The binder covered a helical surface of a Cullin N-terminal domain-containing protein from Protostomia, where several tyrosines and a methionine lay among acidic and basic side chains. The binder was a 63-residue miniprotein that met this surface with two helices and the loop between them. All structures and changes in binding described here were computed from predicted interfaces, not measured.

Target sequence: MFQGSGVRRPDGTVPRMRIKAFAHTIDERHATQLWEHFMSAMIEIQKKNSGGLSYEELYRSAYTLVLHKHGKRLYAGTRDLVSEHMIRVRDSIAENLNNKFLTYLNSCGTDHQTGMAMIGDLLMYMDRVYVGQNSLPSVYKMGMTVLCNYVLRYSVIRDQLQKTLLDMVRRERRGEVISRSQIRDACQMFLFS

Starting binder sequence: MTKKEKKEKNKALLKKIFKGIRRWNYSDDPDALRKIHEALDYYDKIKANEDVDEEELDKLLGQ

Predicted complex (target, then binder):
């Protein structure tokens, strides 16, 4: 099965001076190795263990995957990995419907924003060339949508958040000192739903 | 140039290249994709320990 000559090699060069339409592509084994390495890096970001990662090498790997027509695999795989992580975060929050609920929810949201910013930086070439052409949300926006859909709109968490916000308002009206930043952050999360 | 000095120079070149790439990814420059491709060609040469024309690289990066 042969493709046209327009496919770029991983080093950025284009096959030249070919009479037959043979294109240089990365083989499937190499593409899988790049994907697995990238996936492992995203998992480390989700664990907040990004210090050993090379952004340059990971960006170059993602660029190679997109250049050689593996953008669909990269985007869908990233979405699936982020979704699986958010399901685990959802379940963890739902097991902690206690007086620390709001602090924990806010912490999970902040961690996710930080992780998605890093993942988005690694995938910014895909965002520019694949995502726009296919009418998809950017990687960062996709990550926030997944957070909203799996965590914030989950009825158990949504209901607890509503109860917590109402209780904080009642307590503040009675003269108790309540963190205004926690109320603001929680209200912003509730409104994103 | 010593092996250590070349390694440090290459590290600085890679950082400069990726600063430019990040700028172009978030820009509305109609030449952004061409510039990204050219910058990654320099990246590939540097990773292969090939010499690069630093004046042309600086010109590409707008420096």
């Amino acid at each position: 099965m042969f493709q046209g000559s327009g496919v770029r090699r991983p080093d950025g060069t284009v096959p030249r001076m070919r009479i037959k339409a043979f294109a240089h592509t990365i083989d499937e084994r190499h593409a899988t190795q790049l994907w697995e390495h990238f996936m492992s890096a995203m998992i480390e970001i989700q664990k907040k263990n990004s210090g050993g990662l090379s952004y340059e090498e990971l960006y170059r790997s993602a660029y190679t995957l997109v250049l050689h027509k593996h953008g669909k695999r990269l985007y869908a795989g990233t979405r699936d990995l982020v979704s699986e992580h958010m399901i685990r975060v959802r379940d963890s929050i739902a097991e902690n419907l206690n007086n620390k609920f709001l602090t924990y929810l806010n912490s999970c949201g902040t961690d996710h924003q930080t992780g998605m910013a890093m993942i988005g930086d690694l995938l910014m070439y895909m965002d520019r060339v694949y995502v726009g052409q296919n009418s998809l949300p950017s990687v960062y926006k996709m990550g926030m949508t997944v957070l909203c859909n799996y965590v914030l709109r989950y009825s158990v968490i949504r209901d607890q958040l509503q109860k917590t916000l109402l209780d904080m308002v009642r307590r503040e009206r009675r003269g108790e000192v309540i963190s205004r930043s926690q109320i603001r952050d929680a209200c912003q999360m509730f409104l994103f739903s | 140039m010593t092996k250590k000095e070349k390694k440090e120079k290459n590290k600085a070149l890679l950082k400069k290249i990726f600063k430019g790439i990040r700028r172009w990814n978030y820009s509305d420059d109609p030449d952004a994709l061409r510039k990204i491709h050219e910058a990654l060609d320099y990246y590939d040469k540097i990773k292969a320990n090939e010499d690069v024309d630093e004046e042309e690289l600086d010109k590409l990066l707008g420096q």

In the starting model, the binder's first helix lay against target E56, Y59, D121 and M124, and backbone hydrogen bonds around the loop tied it to target R128. The second helix ran from target V129 and Y125, past Y63, to R60 and E57. Each variant was made from the best design so far and compared with it.

Following I36->N, in the second helix, the binder was predicted to hold the target less tightly. The isoleucine had rested against target Y125, whereas the asparagine only grazed target Y59. The binder shifted, bringing its R22 against target Y55. A polar amide was probably a poor replacement for a branched hydrocarbon beside an aromatic ring, and I36 was retained.

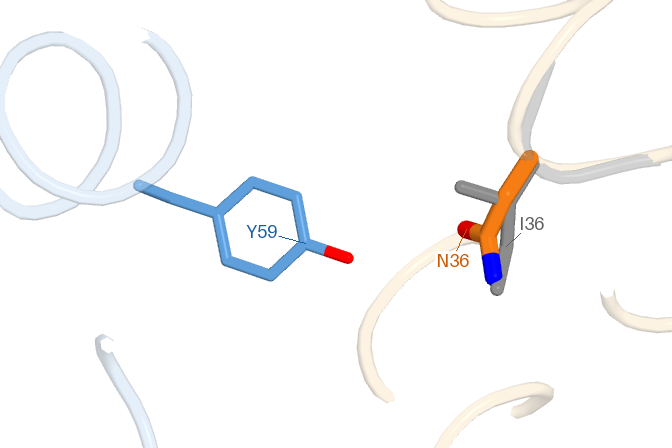
I36->N near target Y59, with the old binder laid onto the new pose, the old side chain in gray, the new one in orange and the target in blue. Dashes in these pictures mark polar contacts in a single prediction; a bond that most other predictions lack is treated as absent in the text.

When L40->M was applied, the modelled interaction with the target strengthened greatly. Leucine at this position in the second helix had touched only target Y63, while methionine reached Y59 and R60 as well. Its longer, unbranched and flexible side chain seems to have fitted the space between the two rings and the arginine. The substitution was carried forward.

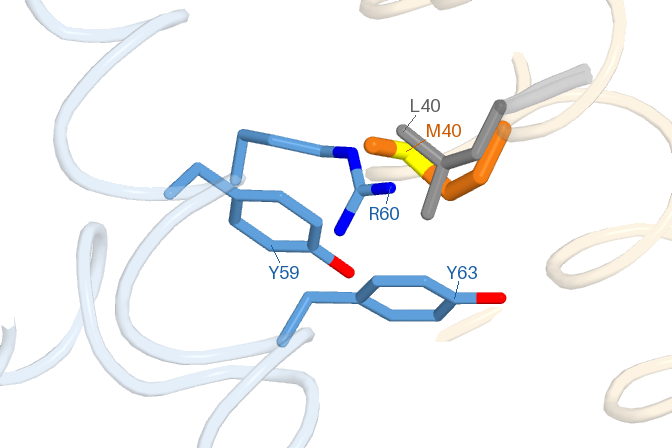
L40->M with target Y59, R60 and Y63.

Incorporating N25->F, at the end of the first helix, sharply reduced the predicted affinity. The asparagine had formed a hydrogen bond with target Y59, leaned on M124 and made a backbone hydrogen bond to R128. The variant could not be placed reliably on the target, so its contacts were unknown. A bulky ring with no hydrogen-bonding group may have been unsuitable here, and it was not kept.

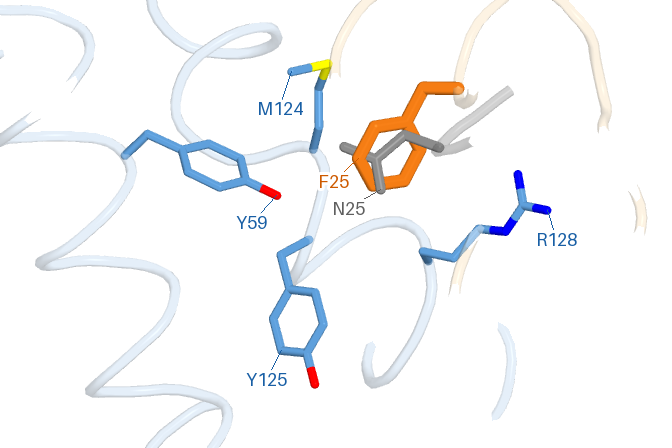
N25->F with target Y59, M124, Y125 and R128.

With K47->H applied, binding was expected to be much weaker. The lysine, in the second helix, had formed a salt bridge with target E57, but the histidine found no lasting partner. The pose also moved, and binder M40 lost its contact with target Y59. Histidine, being shorter and mostly uncharged at neutral pH, presumably could not secure this end of the interface. K47 stayed.

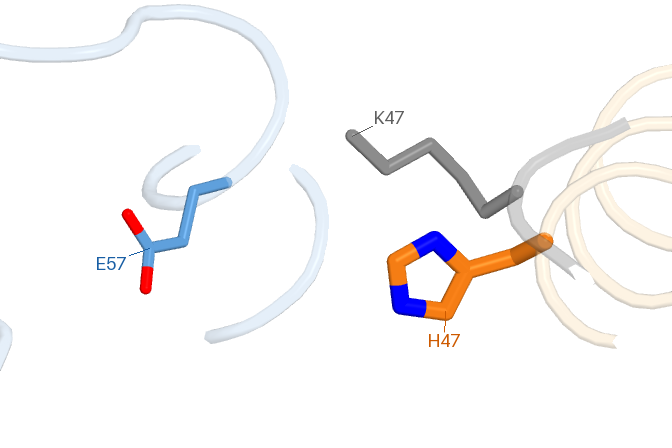
K47->H with target E57.

Following L33->F, early in the second helix, the binder was predicted to bind less tightly. The leucine had lain against target Y125 and V129. Phenylalanine kept both and added target R128, while binder H37 gained a hydrogen bond to target Y63. These extra contacts did not explain the decline, and leucine was retained.

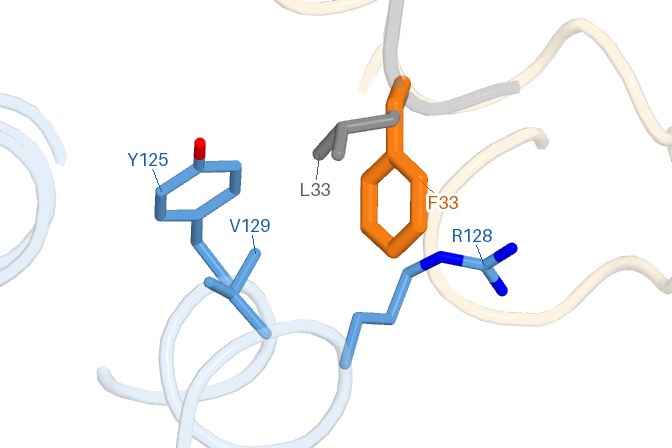
L33->F with target Y125, R128 and V129.

When N25->H was applied, the computed binding strengthened markedly. Histidine preserved the asparagine's hydrogen bond to target Y59, its contact with M124 and its backbone bond to R128, and it also nestled against target Y59, Y125 and R128. Binder S27 lost its backbone bond to target R128. Set beside the phenylalanine result, this suggested that the site suited a compact ring that could still form a hydrogen bond. The variant, carrying H25 and M40, became the best design so far.

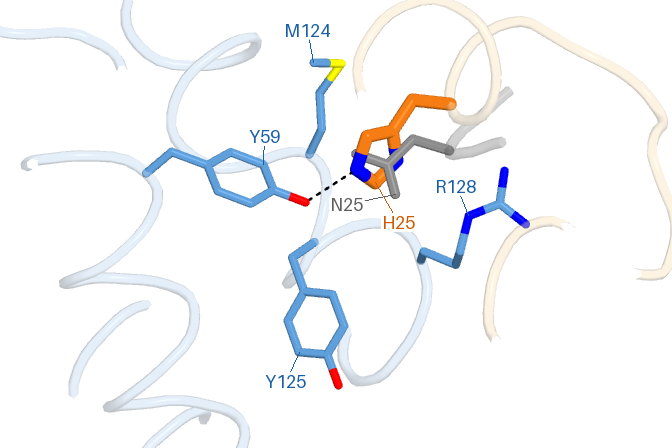
N25->H with target Y59, M124, Y125 and R128.

Incorporating R22->N, in the first helix, left the predicted affinity about the same. The arginine had formed a salt bridge with target D121 and rested on M124, which the asparagine only brushed. Binder H25 also stopped packing against target R128, and binder Y26 lost its hydrogen bond to target D121. The salt bridge thus appeared dispensable, although the contacts did not show why these losses cost so little. R22 remained.

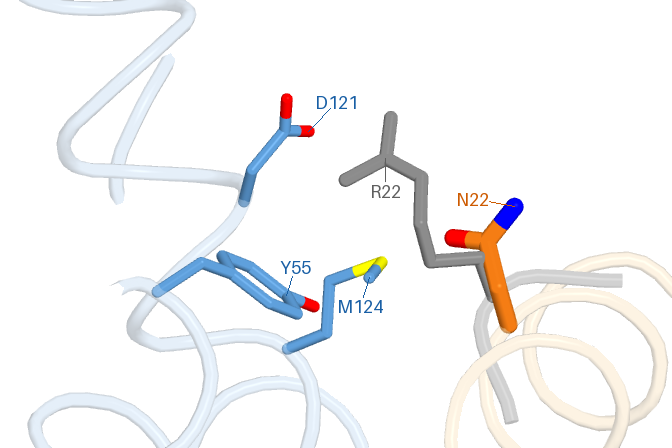
R22->N with target Y55, D121 and M124.

With M40->Y applied, modelled binding was greatly reduced. Methionine had fitted among target Y59, R60 and Y63, but the tyrosine variant gave no dependable pose. A rigid aromatic ring may have been unable to follow the contour that the flexible chain had occupied, and M40 was kept.

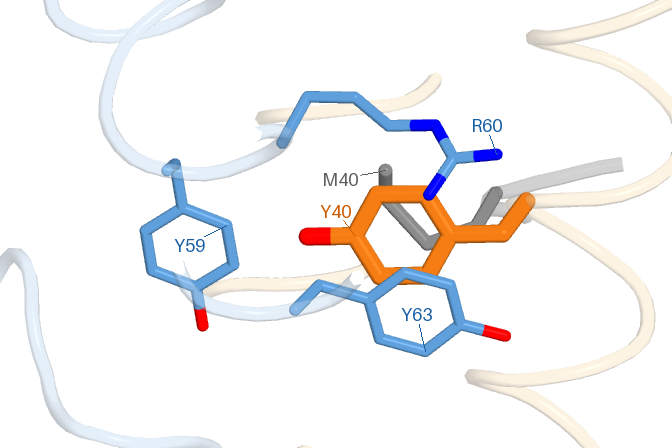
M40->Y with target Y59, R60 and Y63.

Following R22->L, the binder was expected to bind far less tightly. Leucine gave up the salt bridge and made only glancing contact with target D121 and M124. Because asparagine had lost the same bridge without penalty, the missing charge was unlikely to be the whole cause. A nonpolar group next to the target's aspartate may have been less acceptable than a neutral polar one. The variant was set aside.

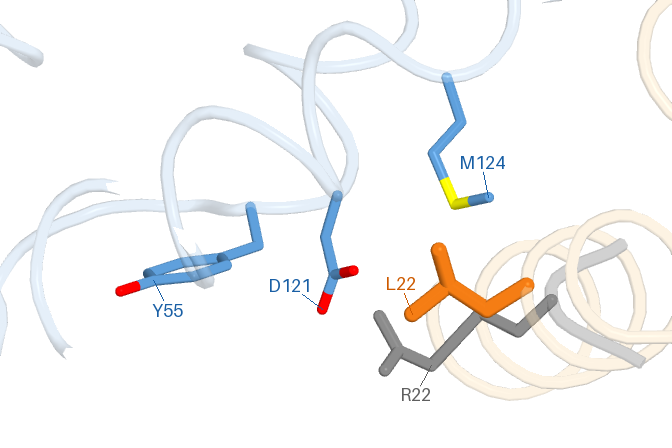
R22->L with target Y55, D121 and M124.

When H37->F was applied, the predicted interaction weakened severely. This second-helix histidine had sat against target Y63 and Y125 and formed a hydrogen bond with the latter. Phenylalanine scarcely reached Y63, and the binder changed position. As at binder position 25, a ring without polar atoms seemed a poor partner for the target's tyrosines, and H37 was retained.

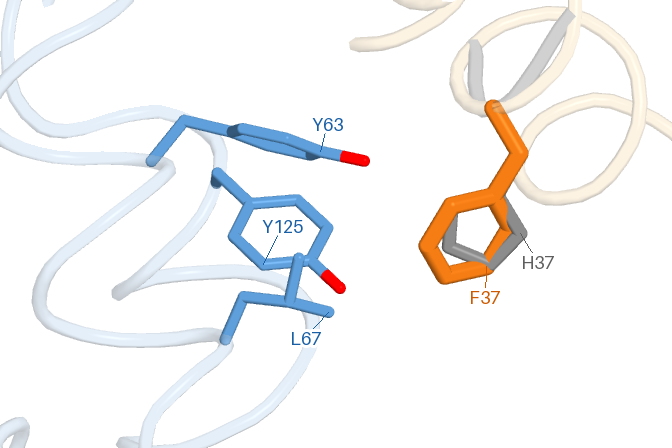
H37->F with target Y63, L67 and Y125, the old binder laid onto the new pose.

Incorporating R22->E and D44->G together greatly reduced the computed affinity. The salt bridges from binder R22 to target D121 and from binder D44 to target R60 both disappeared. The glutamate just skimmed target M124, and the glycine made no stable contact. In the shifted pose, binder H25 no longer packed against target Y59 or R128, and binder Y26 lost its bond to target D121. Charge repulsion near D121 and loosening of the second helix by glycine were both plausible, but their effects could not be separated. Neither substitution was kept.

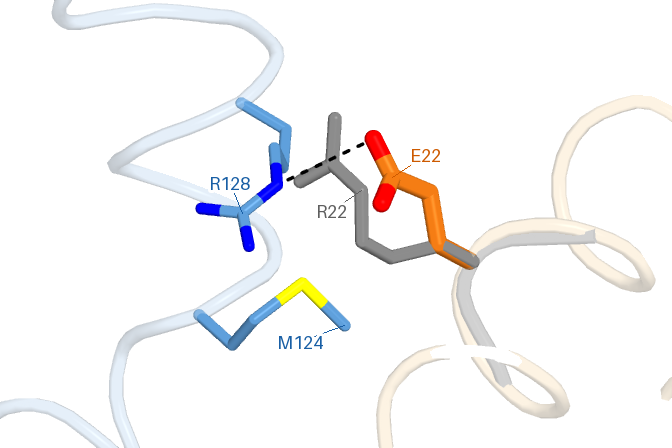
R22->E with target M124 and R128, the old binder laid onto the new pose.

With H25->F and L33->A applied, binding was predicted to fall steeply. Both original residues had lain against target Y125 and R128, with the histidine also bonded to target Y59 and the leucine reaching V129. No trustworthy pose emerged for the variant. The result agreed with the earlier phenylalanine at binder position 25, but left the cost of the smaller alanine unknown. The best design so far was unchanged.

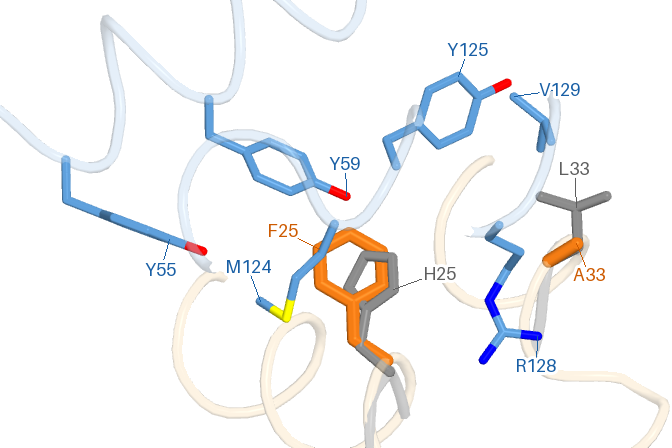
H25->F and L33->A with target Y55, Y59, M124, Y125, R128 and V129, the variant laid onto the earlier design's pose.

Following H25->N and K47->M, the binder was modelled as binding less tightly. Asparagine kept the hydrogen bonds to target Y59 and R128 but packed only against M124, and binder S27 regained its backbone bond to target R128. The uncharged methionine lost the salt bridge to target E57 and found no steady contact in its place. Earlier variants suggested that either loss could have contributed, and the pair was dropped.

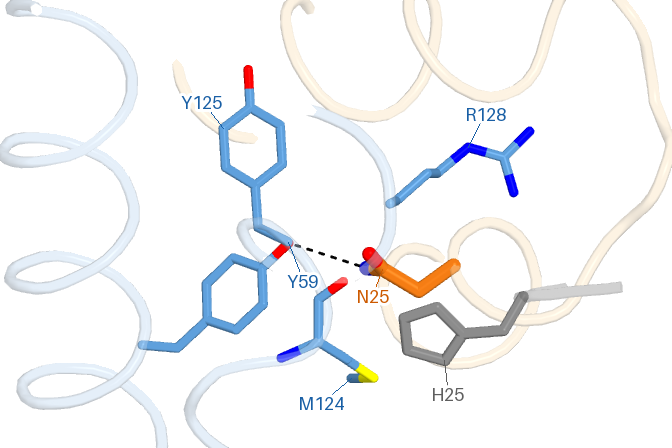
H25->N with target Y59, M124, Y125 and R128.

When M40->D was applied, the interaction was expected to weaken greatly. Aspartate formed salt bridges with target K20 and R60, and both touched and hydrogen-bonded to target Y63. However, the methionine's packing against target Y59 and R60 was gone, as was the bridge from binder K47 to target E57. The new polar contacts probably could not repay these losses and the cost of stripping water from a carboxylate. M40 stayed.

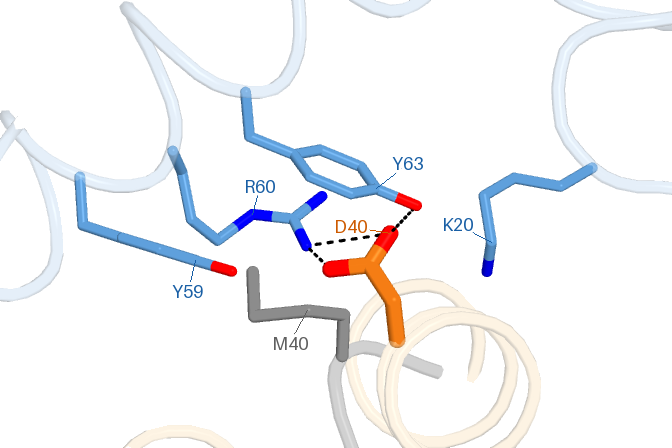
M40->D with target K20, Y59, R60 and Y63.

Incorporating L14->V and W24->L, both in the first helix, raised the predicted affinity. Binder L14 had made no consistent contact, whereas valine settled against target E56. Binder W24 had made a backbone hydrogen bond to target R128, which the new leucine only grazed, and binder Y26 lost its hydrogen bond to target D121. The valine contact may have helped, but neither substitution was tested alone, so neither could be credited. Both were carried forward.

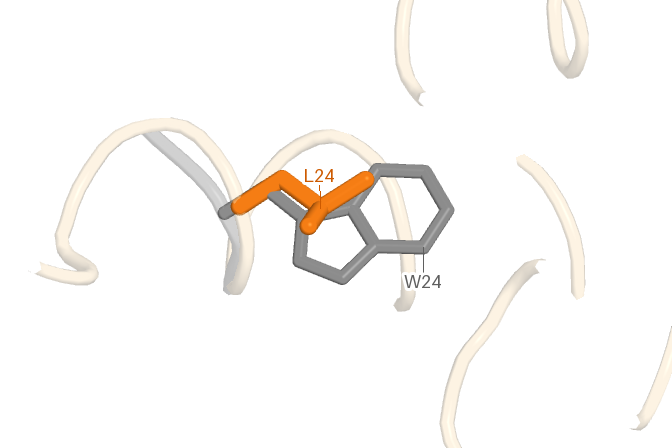
W24->L, with no target residue close enough to be drawn.

With R22->I and Y26->F applied, computed binding was reduced. Isoleucine exchanged the salt bridge to target D121 for packing against target Y55 and M124. Phenylalanine rested on M124 as the tyrosine had, and binder I36 lost touch with target Y125. The decline echoed that of leucine at binder position 22, although removal of the tyrosine hydroxyl could also have mattered. The pair was not adopted.

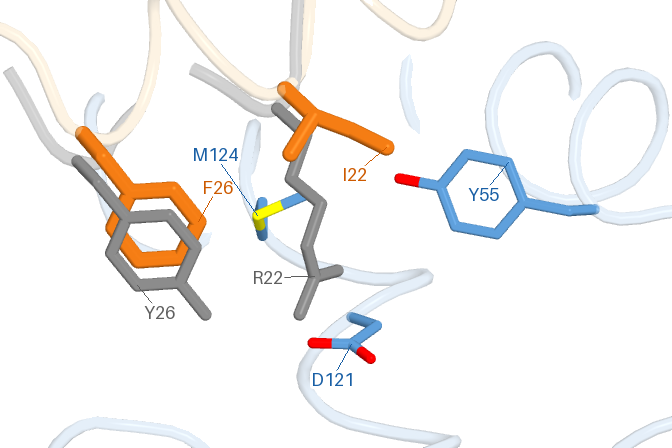
R22->I and Y26->F with target Y55, D121 and M124.

Following M40->W, the binder was predicted to bind much less tightly. Tryptophan met target Y59, R60 and Y63 just as methionine had, and binder Y26 recovered its hydrogen bond to target D121, so the contacts alone did not account for the result. As with tyrosine, a large rigid ring may have fitted the space poorly. Methionine was retained.

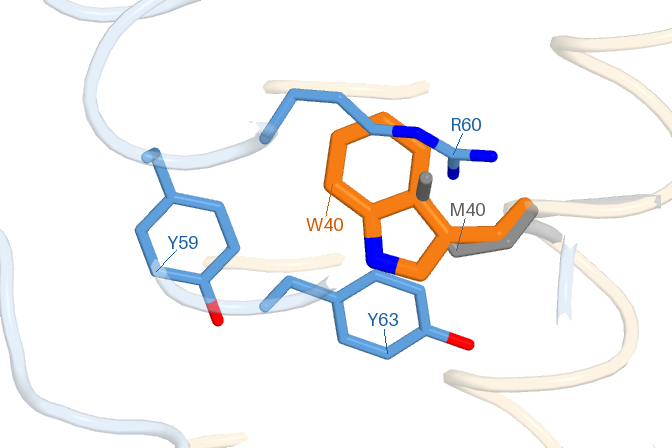
M40->W with target Y59, R60 and Y63, the old binder laid onto the new pose.

The best design overall therefore carried L14->V, W24->L, N25->H and L40->M. It ranked far above the starting design in predicted binding, and its interface was modelled with confidence.

Final binder sequence: MTKKEKKEKNKALVKKIFKGIRRLHYSDDPDALRKIHEAMDYYDKIKANEDVDEEELDKLLGQ

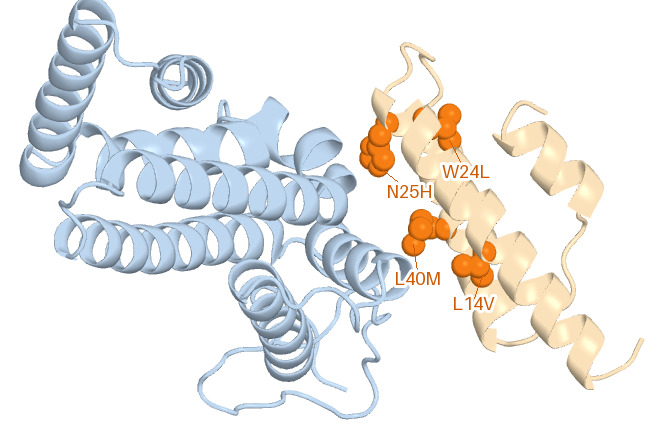
The whole final complex, with the target in pale blue, the binder in pale orange and the side chains that differ from the start as orange spheres.

Taken together, the predictions favored a binder closely fitted to target Y59, Y63 and Y125. At binder positions 25 and 37 they favored histidine, which combined ring packing with a hydrogen bond to a tyrosine. At position 40 they preferred flexible methionine to leucine, aspartate or a large aromatic residue. Aliphatic binder residues L33 and I36 completed the cover of target Y125, while binder F18, I21, Y26 and Y43 supplied surrounding contacts whose individual importance was not tested. Binder V14 and L24 were favored as a pair.

Around this core, the favored design matched the target's charges, with binder K47 opposite target E57, binder D44 opposite target R60 and binder R22 opposite target D121. The evidence was clearest for K47, since D44 was never changed alone and position 22 tolerated neutral, polar asparagine. The predictions argued against hydrophobic residues at binder position 22, phenylalanine at 25, 33 or 37, asparagine at 36, a bulky ring or negative charge at 40, and loss of the positive charge at 47, even where such a substitution added contacts.